Researcher: The target is the C-type lectin domain of guinea pig eosinophil granule major basic protein 1: WVCQRCYRGNLASIHSFAFNYQVQCTSAGLNVAQVWIGGQLRGKGRCRRFVWVDRTVWNFAYWARGQPWGGRQRGRCVTLCARGGHWRRSHCGKRRPFVCTY

The starting design is an 87-residue minibinder: MEEISEEEIEEKIKEVLEEIKKEAKKIGKYFKEISKDGNITFVVKLNEEHKEKLRKLFRKLRRLKKKSKKYKENSQVIVFFYDDDYN

Computed backbone of the complex, before any changes:
Amino acid sequence: WVCQRCYRGNLASIHSFAFNYQVQCTSAGLNVAQVWIGGQLRGKGRCRRFVWVDRTVWNFAYWARGQPWGGRQRGRCVTLCARGGHWRRSHCGKRRPFVCTY
Amino acid sequence: MEEISEEEIEEKIKEVLEEIKKEAKKIGKYFKEISKDGNITFVVKLNEEHKEKLRKLFRKLRRLKKKSKKYKENSQVIVFFYDDDYN
Repeated sequence: WVCQRCYRGNLASIHSFAFNYQVQCTSAGLNVAQVWIGGQLRGKGRCRRFVWVDRTVWNFAYWARGQPWGGRQRGRCVTLCARGGHWRRSHCGKRRPFVCTY
Repeated sequence: MEEISEEEIEEKIKEVLEEIKKEAKKIGKYFKEISKDGNITFVVKLNEEHKEKLRKLFRKLRRLKKKSKKYKENSQVIVFFYDDDYN
């Protein structure tokens, strides 16, 4: 259980490199290594898919090398890394800074 | 009764944004950024004492944005929540 509630909003969805870069640069300026974004892995097996919790279309991704599949990947939530702006899966219960949109 | 004009709605939105800015300054670091998509960025340090005030302000902002032609679909308020203890 995580204190990552957006007050009357949603964890941010990202649909372009420009917005991804904006989130990255803000995180870096705050000296924050990783922030939660609104990506979430749903389903099981071959039917697993990522969705945005704000229900917008999943039409952009910026995964780090080796993500989101392969190896011992764990977690159903998605972080954006300030170094590089790339995304990683992480366990949803981990406490981190998070990004909301309104 | 008179309906609120788009201009009045936009002014109320600006007032709420300024109040959010005031509260963000009390908590810590603050950023304001406007992209070509009209996004505005605030940084808010997590603080139990300010949590309720921010919740009410964001609720008001969302209600006002639903009424606005300018802000309804072409702008977002982006808020980073963080706690220094999570460094």

How does it sit?

Modeller: The structures are computed and the binding effects predicted by scoring them, so nothing here is measured. The binder's third strand pairs with a target strand, with Val77, Val79 and Phe81 making backbone hydrogen bonds to target Tyr102, Cys100 and Phe98. Binder Phe80 lies against a target helix at Val23, Thr26 and Leu30. The binder's second helix faces target Arg5, Tyr7 and Arg8, while binder Tyr86 meets target Arg95 and Pro97.

Researcher: What does the first trial, S35Q+F81L, do?

Modeller: Predicted affinity decreases, so the starting design stays. Binder Phe81 touches target Tyr7, Phe98 and Cys100, whereas leucine meets Pro97 and loses the backbone bond. On the binder's first strand, Gln35 gives up a faint contact with target Gln22. Disturbed strand pairing seems the likelier cause, though neither mutation is isolated.

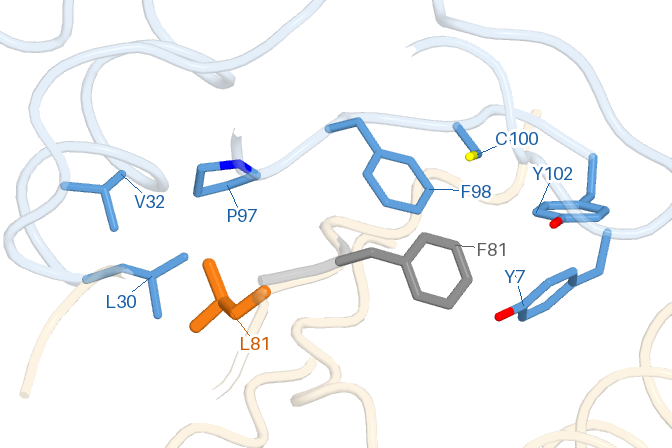
F81L is shown with target residues including Tyr7, Pro97 and Phe98, with the old side chain gray, the new one orange and the target blue. Only one of the repeated predictions is pictured each time, with dashes for its possible hydrogen bonds; the text counts only contacts that most of the models share.

Researcher: And K65V+F80L?

Modeller: It is far superior by the score and becomes the current lead. Binder Leu80 keeps target Thr26, Leu30 and Val99, trading Val23 for Ser27. On the second helix, Val65 drops lysine's hydrogen bond to the target Tyr102 backbone, and binder Arg62 switches there from target Arg8. Either the refitted side chain or one less positive charge facing an arginine-rich target could help.

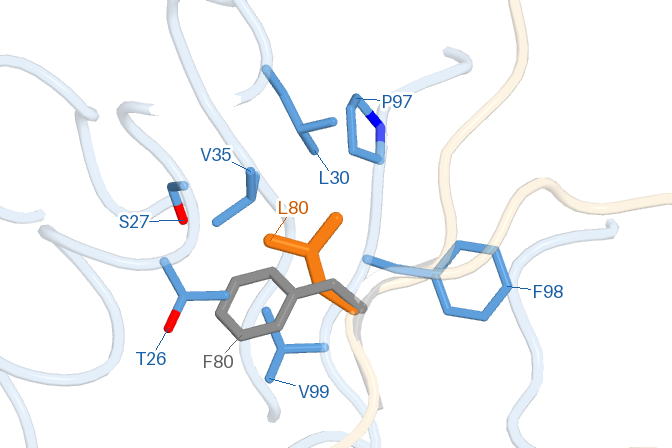
F80L is shown with target Thr26, Ser27, Leu30 and Val99.

Researcher: What about K56I+V79L?

Modeller: Predicted affinity decreases sharply, and the variant cannot be placed reliably. In the current lead, binder Lys56 lies against target Arg8, while Val79 pairs with target Cys100 and touches Tyr102. Valine's branched shape favors strands, so leucine may unsettle the pairing.

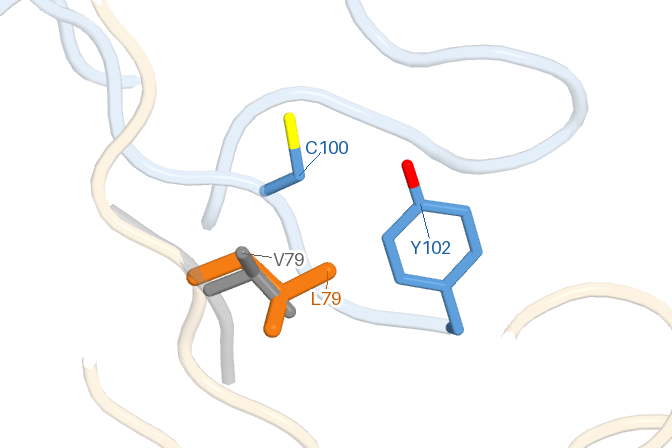
V79L is shown with target Cys100 and Tyr102.

Researcher: How does F58N+Y86E fare?

Modeller: It is predicted to be severely damaging, and its position on the target is uncertain. The pair removes binder Phe58's ring from target Tyr102 and binder Tyr86's ring from target Arg95, Arg96 and Pro97. Small, polar asparagine is probably a poor substitute for phenylalanine, but either loss could matter.

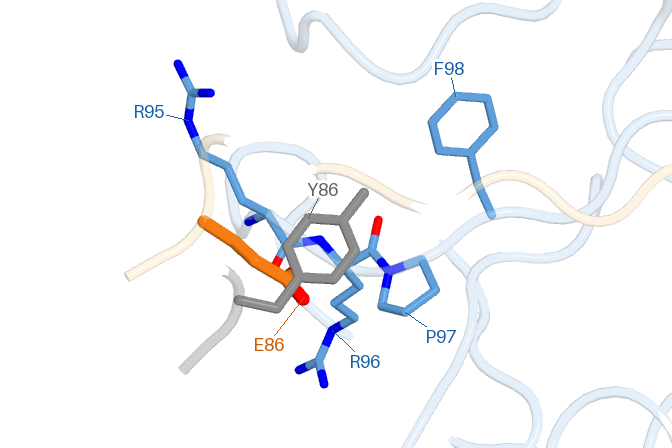
Y86E is shown near target Arg95, Arg96 and Pro97, with the variant laid onto the earlier design's pose.

Researcher: What happens with T41L+Y86V?

Modeller: Predicted affinity is about level, so the current lead stays. On the binder's second strand, Leu41 touches target Gln22 and Thr26 without threonine's hydrogen bond to Gln22. Binder Val86 still reaches target Arg95, Arg96 and Pro97, suggesting that this loop does not need an aromatic partner.

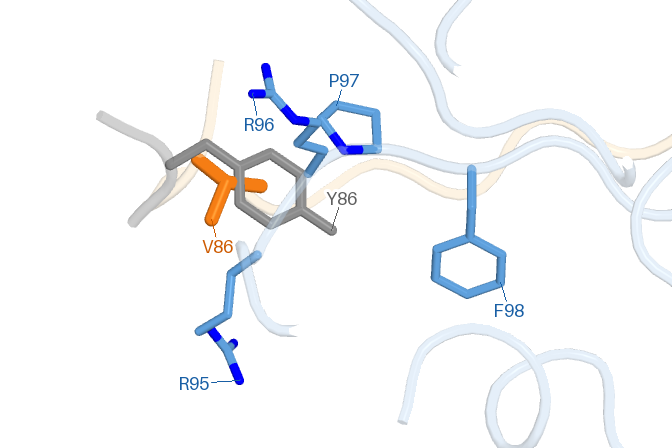
Y86V is shown with target Arg95, Arg96 and Pro97.

Researcher: And F31E+L80F?

Modeller: The pair is predicted to be tolerated, but is not kept. Binder position 31, on the first strand, has no lasting target contact before or after. The restored Phe80 regains target Val23 in place of Ser27. Since this reversal costs so little, K65V may account for much of the earlier gain.

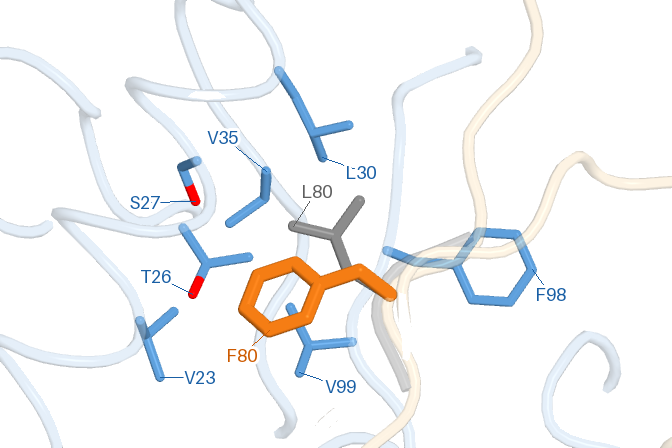
L80F is shown with target Val23, Thr26, Ser27 and Leu30.

Researcher: What does F58L+F81L give?

Modeller: It is far inferior by the score, with no dependable placement. In the current lead, binder Phe58 rests against target Tyr102, and Phe81 against target Phe98 and Cys100. Leucine is hydrophobic too, so the size or flat face of one or both rings may be what counts.

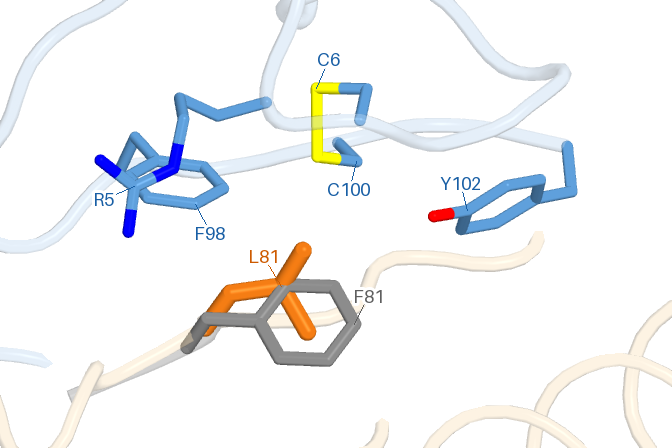
F81L is shown with target Phe98, Cys100 and Tyr102.

Researcher: How about Y30F+R55E?

Modeller: Predicted affinity increases, and both mutations join the current lead. Binder loop position 30 stays off the interface. On the second helix, Arg55 bonds to the backbone of target Arg5, whereas Glu55 bonds to the Tyr7 backbone and to Tyr102, and touches Arg8. Binder Lys51 takes over the Arg5 bond. Reversing a positive charge beside these target arginines plausibly eases repulsion.

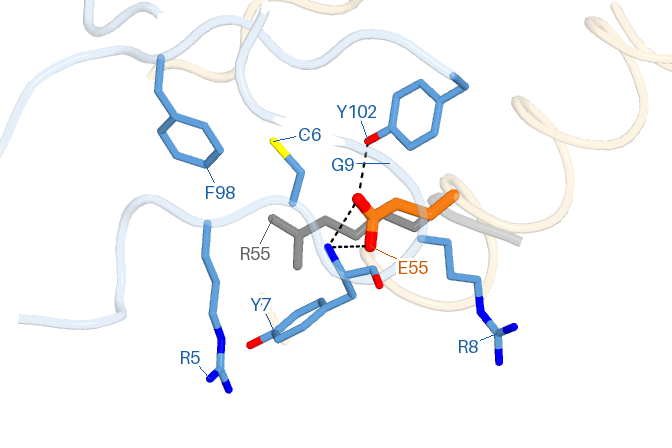
R55E is shown with target Arg5, Tyr7, Arg8 and Tyr102.

Researcher: What comes of I27E+K51A?

Modeller: It is predicted to be damaging. Binder position 27, on the first helix, makes no regular target contact either way. Ala51 still touches target Tyr7 but cannot make lysine's hydrogen bond to the Arg5 backbone, and binder Glu52 loses its salt bridge with target Arg8. The short side chain may loosen the helix's hold on this loop.

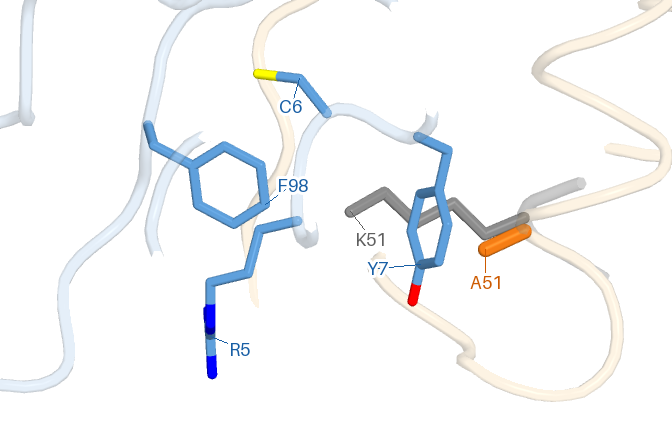
K51A is shown with target Arg5, Tyr7 and Phe98.

Researcher: And V79L+Y82S?

Modeller: Predicted affinity decreases greatly, leaving no trustworthy arrangement to inspect. Both sites are on the binder's third strand, where Val79 pairs with target Cys100 and Tyr82 covers target Leu30 and Pro97. Serine offers far less surface. V79L has now appeared in two large losses, which casts suspicion on it without isolating it.

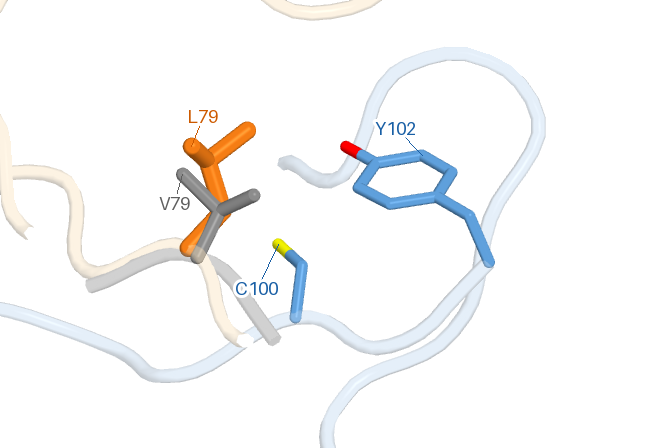
V79L is shown beside target Cys100 and Tyr102.

Researcher: What is the result of K51E+E55R?

Modeller: It is inferior by the score. Binder Glu51 loses the bond to the target Arg5 backbone and only grazes Arg5 and Tyr7. Arg55 picks up that bond but gives up the Tyr7 backbone bond and the Arg8 contact. Net charge is unchanged, so where each side chain sits appears to matter.

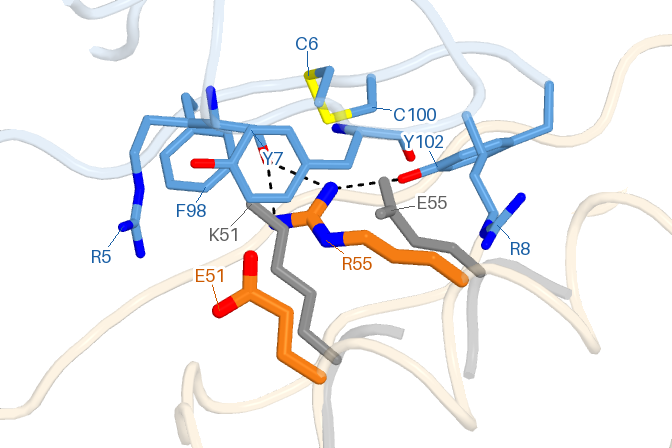
K51E+E55R is shown with target Arg5, Tyr7, Arg8 and Tyr102.

Researcher: How does A24M+L80F compare?

Modeller: It is roughly equal by the score and is not carried forward. Binder position 24, on the first helix, remains outside the interface. Phe80 again exchanges target Ser27 for Val23 while keeping Thr26, Leu30 and Val99. This largely nonpolar patch seems to accept either side chain.

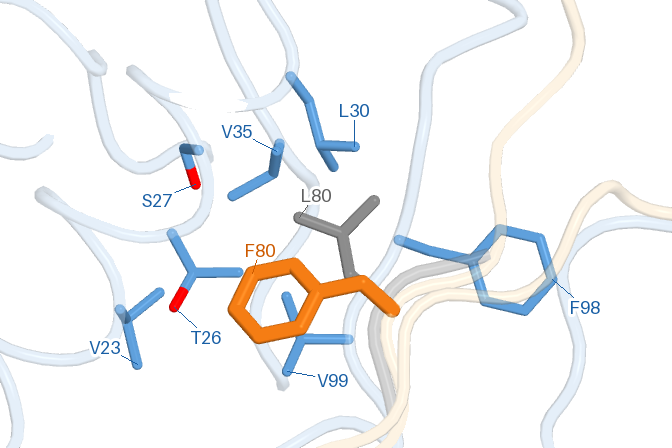
L80F is shown with target Val23, Thr26, Leu30 and Val99.

Researcher: What about L46E+R59Y?

Modeller: The pair is predicted to be advantageous and becomes the current lead. In a binder loop, Glu46 keeps leucine's contact with target Phe98 and adds a salt bridge to Arg5. On the second helix, Tyr59 only brushes target Arg8 and Tyr102, but it replaces an arginine that sat against Arg8. Added attraction and reduced repulsion may both contribute.

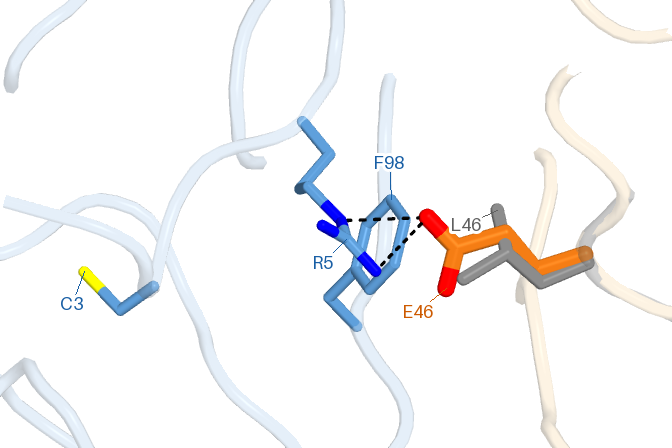
L46E is shown with target Cys3, Arg5 and Phe98.

Researcher: And E46T+E55Q?

Modeller: Predicted affinity decreases. Binder Thr46 loses both the salt bridge to target Arg5 and the Phe98 contact. Gln55 still bonds to the target loop's backbone, now at Arg5 and Tyr7, but no longer to Arg8 or Tyr102. Removing both acids probably leaves this basic loop less well matched.

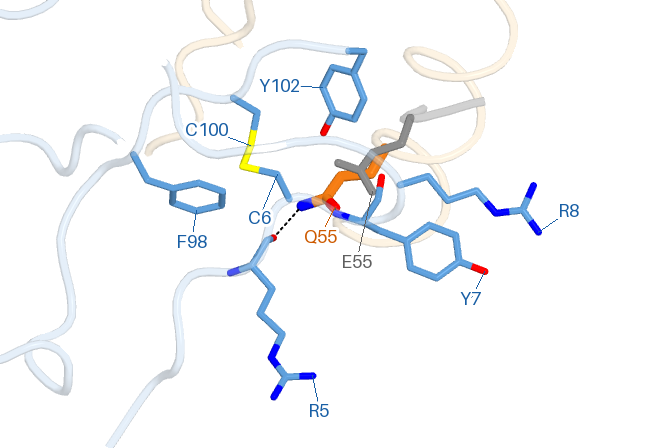
E55Q is shown with target Arg5, Tyr7, Arg8 and Tyr102.

Researcher: What does Y59D+V77I do?

Modeller: Predicted affinity hardly moves, and the current lead stands. Binder Asp59 loses tyrosine's glancing contacts and forms no salt bridge with target Arg8, so the ring seems dispensable. Ile77, branched like valine, preserves the backbone bond and contact with target Tyr102.

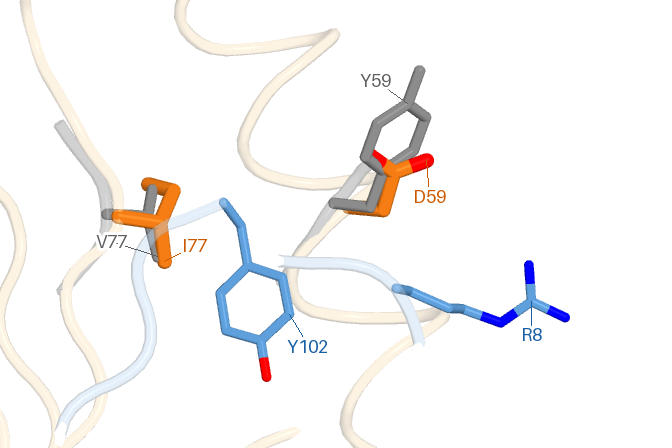
Y59D+V77I is shown with target Arg8 and Tyr102.

Researcher: How does K51I+E55Q turn out?

Modeller: It is predicted to be tolerated, and is not adopted. Binder Ile51 keeps only its contact with target Tyr7, and Gln55 loses glutamate's hydrogen bonds. Meanwhile, binder Glu46 gains a hydrogen bond to target Tyr7, and Tyr59 gains one to the target Arg8 backbone. These may compensate, so neither Lys51 nor Glu55 looks strictly required.

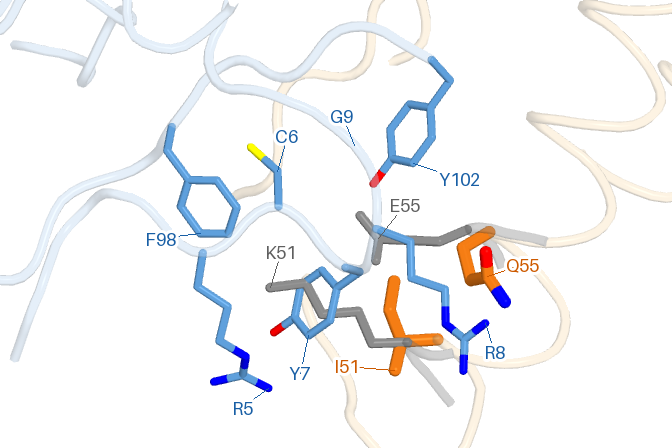
K51I+E55Q is shown with target Arg5, Tyr7, Arg8 and Tyr102.

Researcher: And V77I+Y86D?

Modeller: It is comparable by the score, so nothing is carried forward. Binder Ile77 again pairs with target Tyr102. Asp86 touches target Arg96 and Pro97 but loses Arg95. It forms no salt bridge, which may be why the added acid brings no gain.

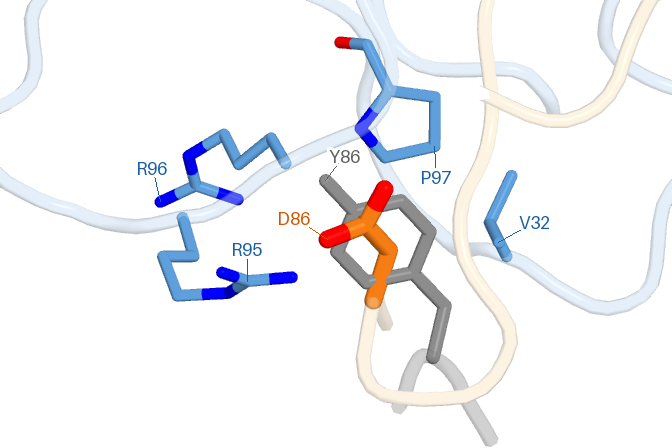
Y86D is shown with target Arg95, Arg96 and Pro97.

Researcher: What happens with K51E+Y86D?

Modeller: This pair is predicted to be damaging. Binder Lys51 lies along target Arg5, Tyr7 and Phe98 and bonds to the Arg5 backbone, whereas Glu51 scarcely reaches them. Asp86 makes the same contacts as in the previous trial, where it is tolerated, so K51E is the likelier cause.

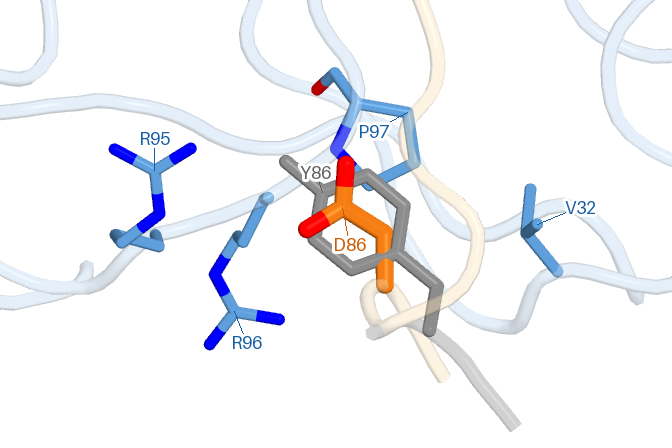
Y86D is shown beside target Val32, Arg95, Arg96 and Pro97.

Researcher: What about K51E+L54Y?

Modeller: Predicted affinity decreases. Binder Glu51 retains only target Tyr7, and position 54 on the same helix engages the target with neither side chain. Binder Glu55 loses its hydrogen bonds to target Tyr7, Arg8 and Tyr102. Another acid among the binder's nearby glutamates may disturb that network, though the bulkier Tyr54 could also contribute.

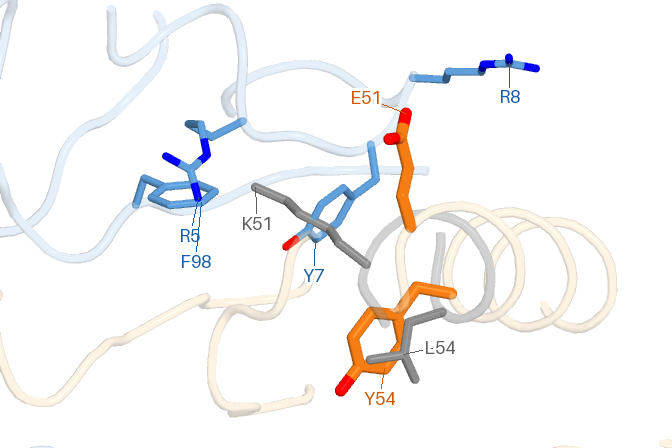
K51E+L54Y is shown with target Arg5, Tyr7, Arg8 and Phe98.

Researcher: Which design is best overall?

Modeller: The one carrying Y30F+L46E+R55E+R59Y+K65V+F80L, which is far superior to the start by the score and has a confidently modelled interface: MEEISEEEIEEKIKEVLEEIKKEAKKIGKFFKEISKDGNITFVVKENEEHKEKLEKLFYKLRRLVKKSKKYKENSQVIVLFYDDDYN

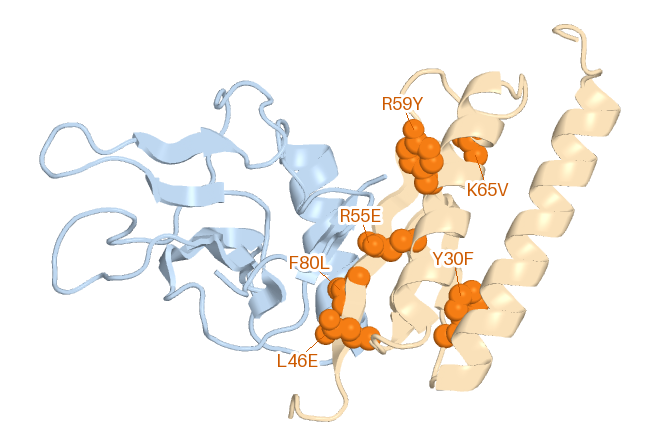
The whole final complex is shown with the target pale blue, the binder pale orange and the side chains that differ from the start as orange spheres.

Researcher: What does this target want from a binder?

Modeller: The predictions favor a strand paired with target Phe98, Cys100 and Tyr102, carrying valine or isoleucine at binder position 77, valine at 79, leucine or phenylalanine at 80, and phenylalanine at 81. They also favor keeping binder Phe58 against target Tyr102 and binder Tyr82 against target Leu30. Every variant altering 58, 79, 81 or 82 loses predicted affinity, although always alongside another mutation.

Around target Arg5, Arg8 and Tyr102, they favor less positive charge on the binder: glutamate at 46 and 55, tyrosine or aspartate at 59, and valine at 65. Binder position 86 is permissive, accepting valine or aspartate as well as tyrosine.

They do not favor adding acids everywhere. Binder position 51 does best with lysine, or isoleucine in the one pairing tried, perhaps because both lay a substantial hydrocarbon surface against target Tyr7. The changes to avoid, on these predictions, are glutamate or alanine there, leucine at 79 or 81, and removal of the rings at 58 and 82.